An antibody Fv against a GST C-terminal domain-containing protein, followed change by change

The target was a GST C-terminal domain-containing protein from Paracoccaceae, and the sequence used may be one domain of it. The C-terminal domain of glutathione S-transferases is typically built of helices.

Target sequence: MDARINFVLTELEAPLWMAARHSFVLPEDRRHPEIKPWLKDDFRDAGQRFTRLLDGAQFLAGDTFTIADIVAGHTIGWSIVAKFDPSDELKAYLRNLSDRPAWQRARAD

The binder was an antibody Fv, a heavy and a light variable domain, marked here H: and L:. Residues are numbered sequentially along each chain shown, not by an antibody scheme.

Starting design: VH: DVQLQESGPGLVKPSQSLSLTCTVTGYSNDYSYLWNWIRQFPGNELEWMGYIYFEKETSYNPSLKSRISITRDTSKNQFFLQLNPVTTEDTATYYCARLDLLTVIFDYWGQGTLVTVSA VL: DIKMTQSPSLMSASPGEKVTMTCSASSSGNFMYWYQQKPRSSPKPWIYLTDKLASGVPARFSGSGSGTSYSLTISSMEAEDAATYYCQQHDKDSETFGAGTKLEIK

The two are predicted to dock like this:
């Protein structure tokens, strides 16, 4: 298993899903909306680690576009809609992914 | 190709409930997309109403939060809008639209259905 | 209430003319999105992530901007470009559309 996909799912995406659970999914008496600022902090910290994992490369696997980049781009796009305020580095990564022909083909379903 | 189509009554009385169905055809995985309702008033102003992600996660325009419900039946590839109660100010063309989480744009829209709220 | 101001609300251009319309957003730091709508049709995705053309959009279109100020430009007007253009942004609590710029051919 690519450790980069696992990082995206466990560190970067998980705060978004937990925020959703406490906003809408859980019964109202089990919601803890007070954790949402903590989840945004967790996302910001994971974004910094993501940026370090990328280490100036175009893609998570270096110079090769892989499914890990699709999952990461997906997660960053969702963070924009979920109002998690992704960093400029994450937004730049997403923007650069959208220029790739393979990215455009993978999304044309 | 993915296609979206709105259906439901075109005329609703004030103080009653508006219910619309969006039927989605073509392949679409649940992971990549949000399913939205957007309306366009007679003066052409567009208003985002809300989305549903998967079957349960919703987000609503704060201006509508007490009146709106969006639900989804993935087994039929349908999602639904309920707006209750309505007034004449809810007269609009109602669109369902898909938001692509990778580009973050509303990439497919239905053709729209006019709903008139009138006594 | 978040507002986006599109300018102008109405404009005309002759074939071959350069067209620029603007969108001022009430919040900053996000991408801008643009949609084209013709009469009796639903909006179509046109520009995403501020400057990327949606599928099928002619190369004469471009988007630019940052912060709170964004533009859609047509390098050389064609009759088929006559439409209403809406900007849109992902806002704090909602998705917000501009009021539109109606572009007519002279």
């Amino acid at each position: 298993m690519d450790a980069r996909i696992n990082f995206v799912l466990t560190e970067l995406e998980a705060p978004l899903w937990m925020a959703a659970r406490h906003s809408f999914v859980l019964p109202e008496d089990r919601r803890h909306p007070e954790i949402k600022p903590w989840l945004k902090d967790d996302f910001r910290d994971a974004g910094q680690r993501f940026t370090r994992l990328l280490d100036g490369a175009q893609f998570l696997a270096g110079d090769t576009f892989t499914i890990a980049d699709i999952v990461a781009g997906h997660t960053i796009g969702w963070s924009i809609v979920a109002k998690f305020d992704p960093s400029d580095e994450l937004k730049a990564y997403l923007r650069n992914l959208s220029d790739r022909p393979a990215w455009q083909r993978a999304r044309a379903d | 190709d993915v296609q979206l189509q709105e259906s439901g009554p075109g005329l609703v009385k004030p103080s009653q409930s508006l219910s619309l169905t969006c039927t989605v055809t073509g392949y679409s995985n649940d992971y990549s997309y949000l399913w939205n309702w957007i309306r366009q008033f007679p003066g052409n102003e567009l208003e985002w109403m809300g989305y549903i992600y998967f079957e349960k996660e919703t987000s609503y325009n704060p201006s509508l939060k007490s009146r709106i419900s969006i639900t989804r039946d993935t087994s039929k590839n349908q999602f639904f809008l309920q707006l209750n109660p309505v007034t004449t100010e809810d007269t609009a063309t109602y669109y369902c639209a898909r938001l692509d989480l990778l580009t973050v744009i509303f990439d497919y829209w239905g053709q729209g259905t006019l709903v008139t709220v009138s006594a | 209430d978040i507002k986006m101001t599109q300018s102008p609300s109405l404009m005309s251009a002759s074939p071959g003319e350069k067209v620029t319309m603007t969108c001022s957003a009430s919040s900053s730091g996000n991408f801008m999105y643009w949609y084209q709508q013709k009469p009796r049709s639903s909006p179509k995705p046109w520009i995403y992530l501020t400057d990327k053309l949606a599928s099928g959009v002619p190369a004469r279109f471009s988007g630019s901007g940052s912060g709170t100020s964004y533009s859609l430009t047509i390098s050389s007007m064609e009759a088929e470009d006559a439409a209403t253009y809406y900007c849109q942004q992902h806002d704090k609590d909602s998705e917000t559309f501009g009021a539109g710029t109606k572009l007519e051919i002279k």

No binding was measured at any point; the structures and the effects described here all came from computation.

In the starting model the heavy chain covered a largely nonpolar, helical surface. H:Tyr53 lay against the target's Trp17 and Trp78, H:Phe54 against Trp17, and H:Leu34 and H:Tyr51 against Val81. In the third heavy loop, H:Leu101 met His74 and Trp78, H:Leu102 filled a site formed by Gly73, His74, Trp103 and Arg107, and H:Asp100 paired with Arg107. The light chain worked on a more charged edge. L:Glu95 paired with the target's Lys83, L:Asp51 with Arg95 and L:Lys52 with Asp99, while L:Phe31 rested on Ile80, Lys91 and Arg95. This design was the first template; a variant replaced it only when predicted to be better.

Trial 1 made the change H:p.Tyr51Asp, in the second heavy loop. Engineered into the template, it was predicted to loosen binding to the target by a large margin, and the template stayed. H:Tyr51 had lain against the target's Val81. The model gave no dependable placement for the aspartate, so its new contacts are unknown. A likely reason is that a small, charged side chain is a poor partner for a nonpolar valine.

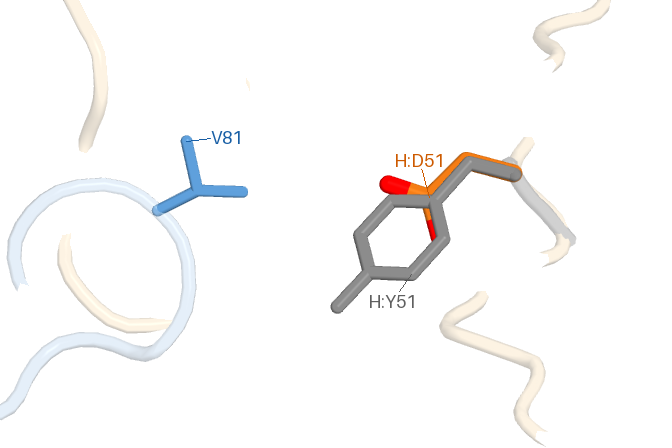
Close-up of H:p.Tyr51Asp, the variant laid onto the earlier design's pose, with the old side chain gray, the new one orange and the target's Val81 blue. Here and below, any dashes link polar atoms that lie close in one sampled model; some don't hold up in repeat predictions, and the text doesn't count them.

Trial 2 changed the same residue to leucine, H:p.Tyr51Leu. This variant was thought to leave the binder about as able to bind the target, and the template was kept. The leucine only grazed Val81, where the tyrosine had rested firmly. Its nonpolar character probably made it easier to tolerate than aspartate, even with less contact.

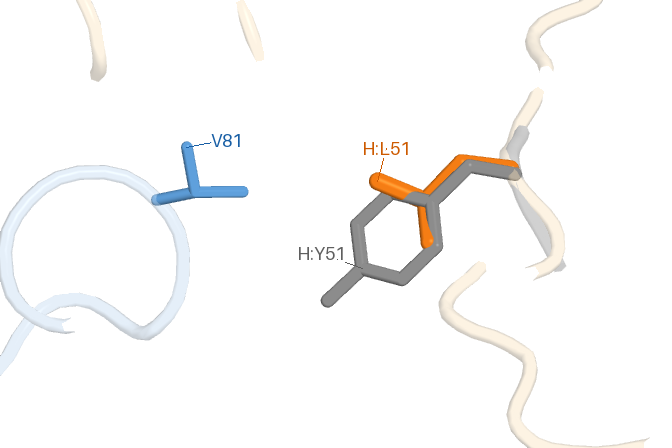
Close-up of H:p.Tyr51Leu beside the target's Val81.

Trial 3 moved to the first heavy loop with H:p.Tyr31Asp. In comparison to the template, the binder carrying it showed no clear change in predicted affinity, and the template stayed. H:Tyr31 had lain against the target's His74, and the aspartate kept only a marginal touch there. This suggests that the tyrosine's contact contributed little by itself.

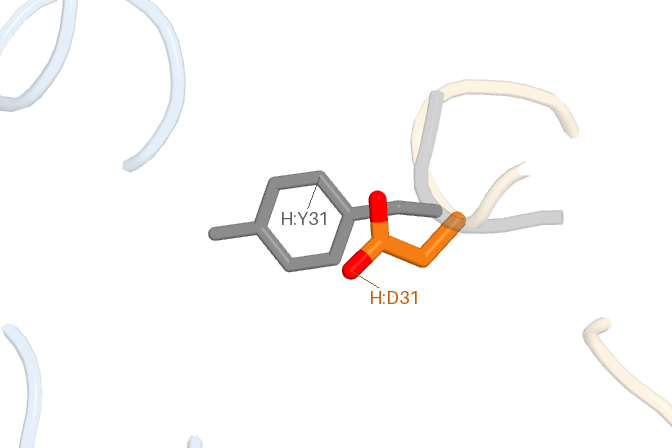
Close-up of H:p.Tyr31Asp, the old binder laid onto the new pose, with no target residue close enough to be drawn.

Trial 4 combined H:p.Asn29Arg + L:p.Asp51Gln. Together they were predicted to loosen binding to the target greatly, so neither was carried forward. H:Asn29 had made only slight contact with the target's Asp109, whereas L:Asp51 had formed a salt bridge with Arg95. Neither new side chain was placed with confidence. Neutral glutamine cannot form that salt bridge, which may explain part of the loss, but the trial does not separate the two changes.

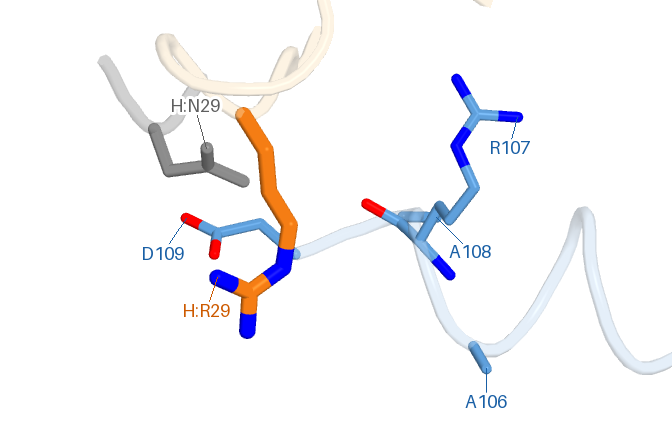
Close-up of H:p.Asn29Arg, with the target's Ala106, Arg107, Ala108 and Asp109.

Trial 5 made the change H:p.Leu102Glu, in the third heavy loop. This variant was thought to leave the binder far less able to bind the target, and the template was retained. H:Leu102 had sat among the target's Gly73, His74, Trp103 and Arg107. The glutamate's position could not be predicted reliably. The likeliest reason for the loss is that a charged side chain replaced a nonpolar one in a largely nonpolar site; the nearby arginine evidently did not make up for it.

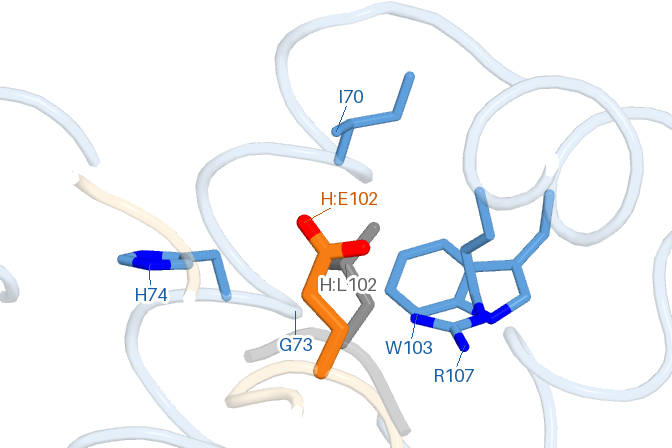
Close-up of H:p.Leu102Glu, with the target's Ile70, Gly73, His74, Trp103 and Arg107.

Trial 6 paired H:p.Glu57Leu + L:p.Tyr48Asn. In comparison to the template, the binder carrying both showed a plain loss of predicted affinity, and the template stayed. H:Glu57, in the second heavy loop, had rested on the target's Ala20. L:Tyr48, a framework residue, had only brushed Ser98 and Gln104. With neither replacement confidently placed and both made at once, the contacts do not show which was responsible.

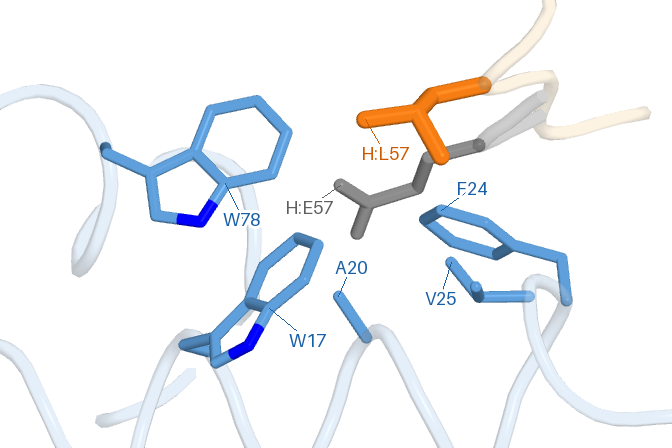
Close-up of H:p.Glu57Leu, with the target's Trp17, Ala20, Phe24, Val25 and Trp78.

Trial 7 joined H:p.Leu99Val + L:p.Phe31Arg. Engineered into the template, the pair was predicted to loosen binding to the target by a large margin, and it was set aside. H:Leu99 had made only slight contact with the target's Val81, but L:Phe31 had lain across Ile80, Lys91 and Arg95. The model was unsure of both new side chains. An arginine there would bring positive charge near Lys91 and Arg95, a plausible source of repulsion, although the heavy-chain change may also have played a part.

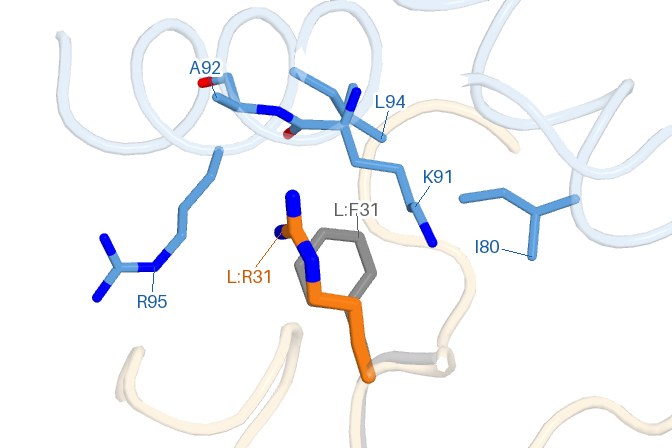
Close-up of L:p.Phe31Arg, the variant laid onto the earlier design's pose, with the target's Ile80, Lys91, Ala92, Leu94 and Arg95.

Trial 8 made the change H:p.Leu34Tyr, in the first heavy loop. This variant was thought to leave the binder about as able to bind the target, and the template was kept. H:Leu34 had rested on the target's Val81. The tyrosine kept that contact and added packing and a hydrogen bond to Trp78. Elsewhere, however, H:Tyr53 and H:Phe54 both lost Trp17, while H:Phe54 gained Phe24 and H:Leu101 gained Val81. The new contacts may simply have been offset by those lost.

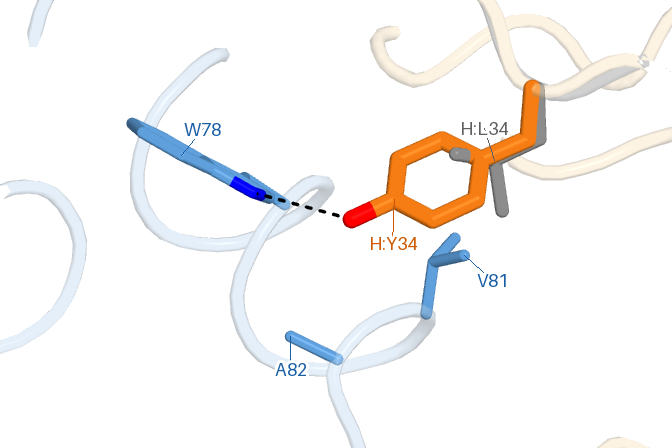
Close-up of H:p.Leu34Tyr, the old binder laid onto the new pose, with the target's Trp78, Val81 and Ala82.

Trial 9 made the change H:p.Asp100Tyr, in the third heavy loop. In comparison to the template, the binder carrying it showed a plain gain in predicted affinity, and it became the new template. H:Asp100 had held a salt bridge with the target's Arg107. The tyrosine made no steady contact in this model, and H:Leu102 also lost its packing on Arg107. The listed contacts therefore do not explain the gain.

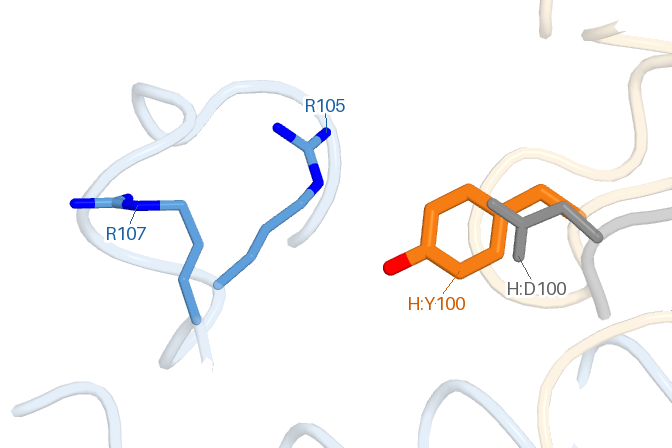
Close-up of H:p.Asp100Tyr, with the target's Arg105 and Arg107.

Trial 10 combined H:p.Ser32Gly + H:p.Glu57Ala. Engineered into the template, the pair was predicted to tighten binding to the target by a large margin, and both changes were carried forward. Residue 32 only skimmed the target's His74 before and after. At 57, the glutamate had rested on Ala20, whereas the alanine lay against Trp17. Elsewhere, the backbone of L:Leu49 gained a hydrogen bond to Arg95. A small, uncharged side chain may suit the surface beside Trp17, but the two changes were not tested apart.

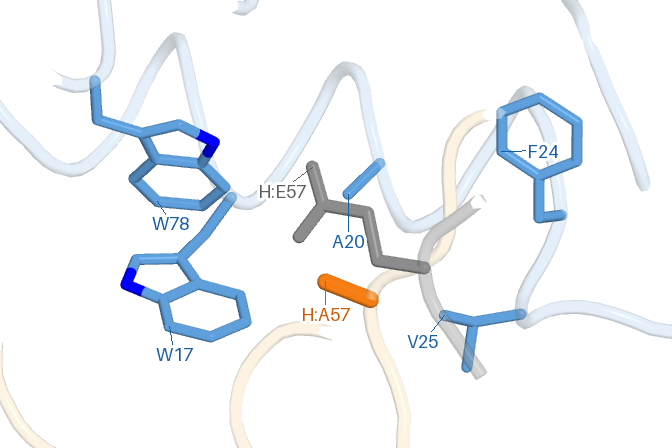
Close-up of H:p.Glu57Ala, with the target's Trp17, Ala20, Phe24, Val25 and Trp78.

Trial 11 paired H:p.Glu55Lys + H:p.Val104Leu. This variant was thought to leave the binder better able to bind the target, by a plain margin, and it became the template. H:Glu55 had made no steady contact, while the lysine lay against the target's Trp17. H:Val104 had rested on Ile80, and the leucine reached Gly77 as well. H:Leu99 lost its contact with Val81. The longer nonpolar side chain at 104 may have helped, but the gain cannot be divided between the two changes.

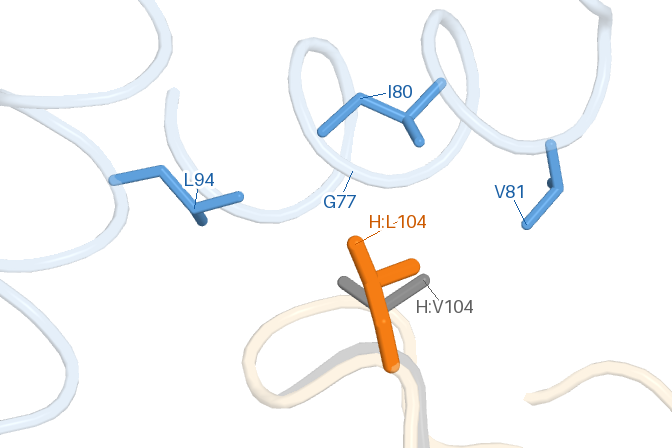
Close-up of H:p.Val104Leu, with the target's Gly77, Ile80, Val81 and Leu94.

Trial 12 joined H:p.Ser59Glu + L:p.Lys92Glu. In comparison to the template, the binder carrying both showed no clear change in predicted affinity, and the template stayed. H:Ser59 had brushed the target's Phe24, and the glutamate brushed Ser23 instead. Residue 92 of the light chain stayed at the margin of Lys83 in either form. Contacts this slight probably left both changes with little influence.

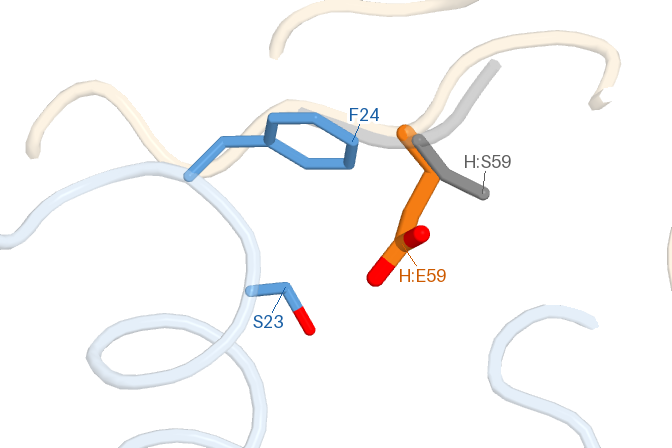
Close-up of H:p.Ser59Glu, with the target's Ser23 and Phe24.

Trial 13 combined H:p.Leu34Val + L:p.Asp91Gln. Engineered into the template, the pair was predicted to preserve binding to the target, with no clear difference, and it was not adopted. The shorter valine lost the leucine's contact with the target's Val81, and H:Tyr53 lost Trp17. In turn, H:Leu99 gained Val81 and H:Leu101 gained Gly77. Residue 91 of the light chain kept its hydrogen bond to Lys83, as might be expected of a bond made by the backbone rather than the side chain.

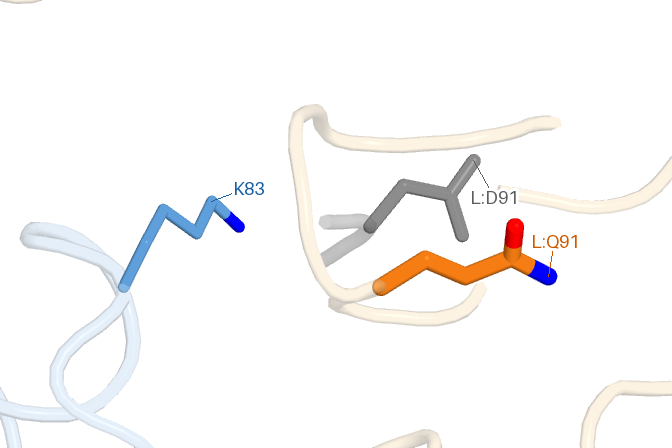
Close-up of L:p.Asp91Gln, with the target's Lys83.

Trial 14 paired H:p.Leu101Trp + L:p.Phe31Trp. This variant was thought to leave the binder far less able to bind the target, and the template was retained. H:Leu101 had packed on the target's His74 and Trp78; the tryptophan kept only His74. On the light chain, the tryptophan kept Lys91 and Arg95 and added Ile80. H:Tyr51 lost a hydrogen bond to Trp78, and H:Tyr60 lost Phe24. The bulk of tryptophan at H:101 may have disturbed its surroundings, though the pair was not separated.

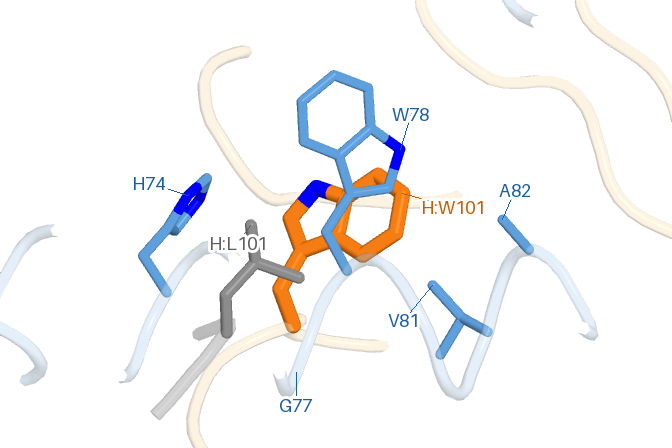
Close-up of H:p.Leu101Trp, with the target's His74, Gly77, Trp78, Val81 and Ala82.

Trial 15 made the change H:p.Phe54Tyr, in the second heavy loop. In comparison to the template, the binder carrying it showed no clear change in predicted affinity, and the template stayed. The tyrosine kept the phenylalanine's packing on the target's Trp17 and added a hydrogen bond to Glu13, while H:Ala57 gained Trp78. The contacts do not show why these additions brought no predicted benefit.

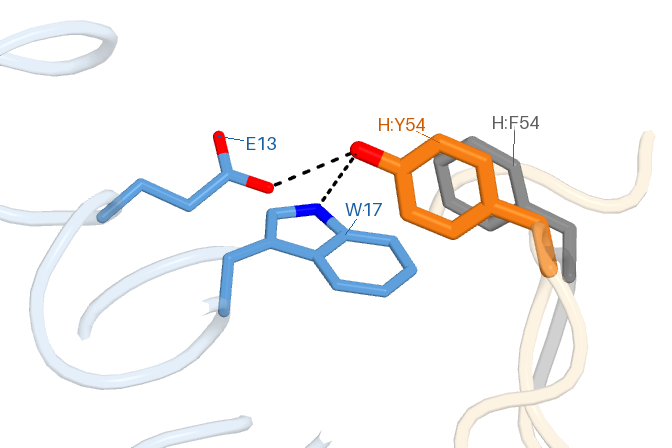
Close-up of H:p.Phe54Tyr, with the target's Glu13 and Trp17.

The best design overall was therefore the template from trial 11, carrying H:p.Ser32Gly + H:p.Glu55Lys + H:p.Glu57Ala + H:p.Asp100Tyr + H:p.Val104Leu. It was predicted to bind far better than the starting design, and its interface was modelled with confidence. In that model H:Tyr100 did rest on the target's Arg107.

Final design: VH: DVQLQESGPGLVKPSQSLSLTCTVTGYSNDYGYLWNWIRQFPGNELEWMGYIYFKKATSYNPSLKSRISITRDTSKNQFFLQLNPVTTEDTATYYCARLYLLTLIFDYWGQGTLVTVSA VL: DIKMTQSPSLMSASPGEKVTMTCSASSSGNFMYWYQQKPRSSPKPWIYLTDKLASGVPARFSGSGSGTSYSLTISSMEAEDAATYYCQQHDKDSETFGAGTKLEIK

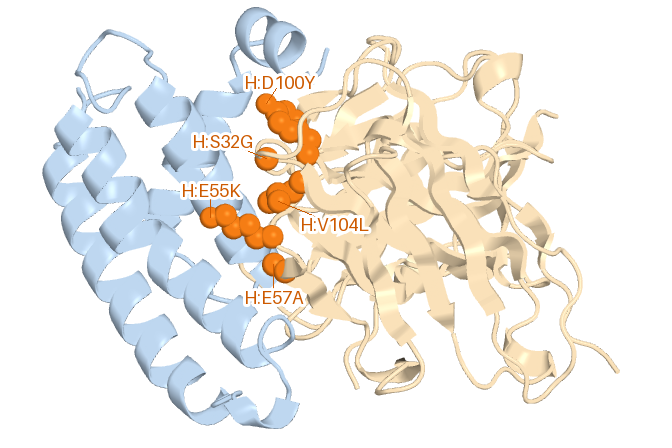
The whole final complex, with the target pale blue, the binder pale orange and the side chains that differ from the start shown as orange spheres.

What this target wants from a binder, as far as the predictions go, is a nonpolar and aromatic heavy-chain surface with a charge-matched light-chain edge. The clearest lesson is at H:102, where the predictions favor leucine among Gly73, His74 and Trp103 and weigh heavily against glutamate. At H:51 they favor tyrosine or leucine and disfavor aspartate. Around the target's Trp17, H:Tyr53 and H:Phe54 supply aromatic packing, and tyrosine serves about as well at H:54. Alanine at H:57 and lysine at H:55 belong to improved designs, but each arrived with another change. The same doubt covers leucine at H:104, beside Gly77 and Ile80. Tyrosine is favored over aspartate at H:100, for reasons the contacts leave open. H:31 and H:34 appear tolerant.

On the light chain, it seems prudent to keep L:Phe31 near Lys91 and Arg95, and L:Asp51 opposite Arg95, since every paired trial that altered them was predicted to be far worse, though none isolated them. L:Glu95 opposite Lys83 and L:Lys52 opposite Asp99 make sense by charge but were never tested. The things to avoid are charge placed in the nonpolar heavy-chain sites and, more tentatively, added positive charge at L:31 or a bulky tryptophan at H:101.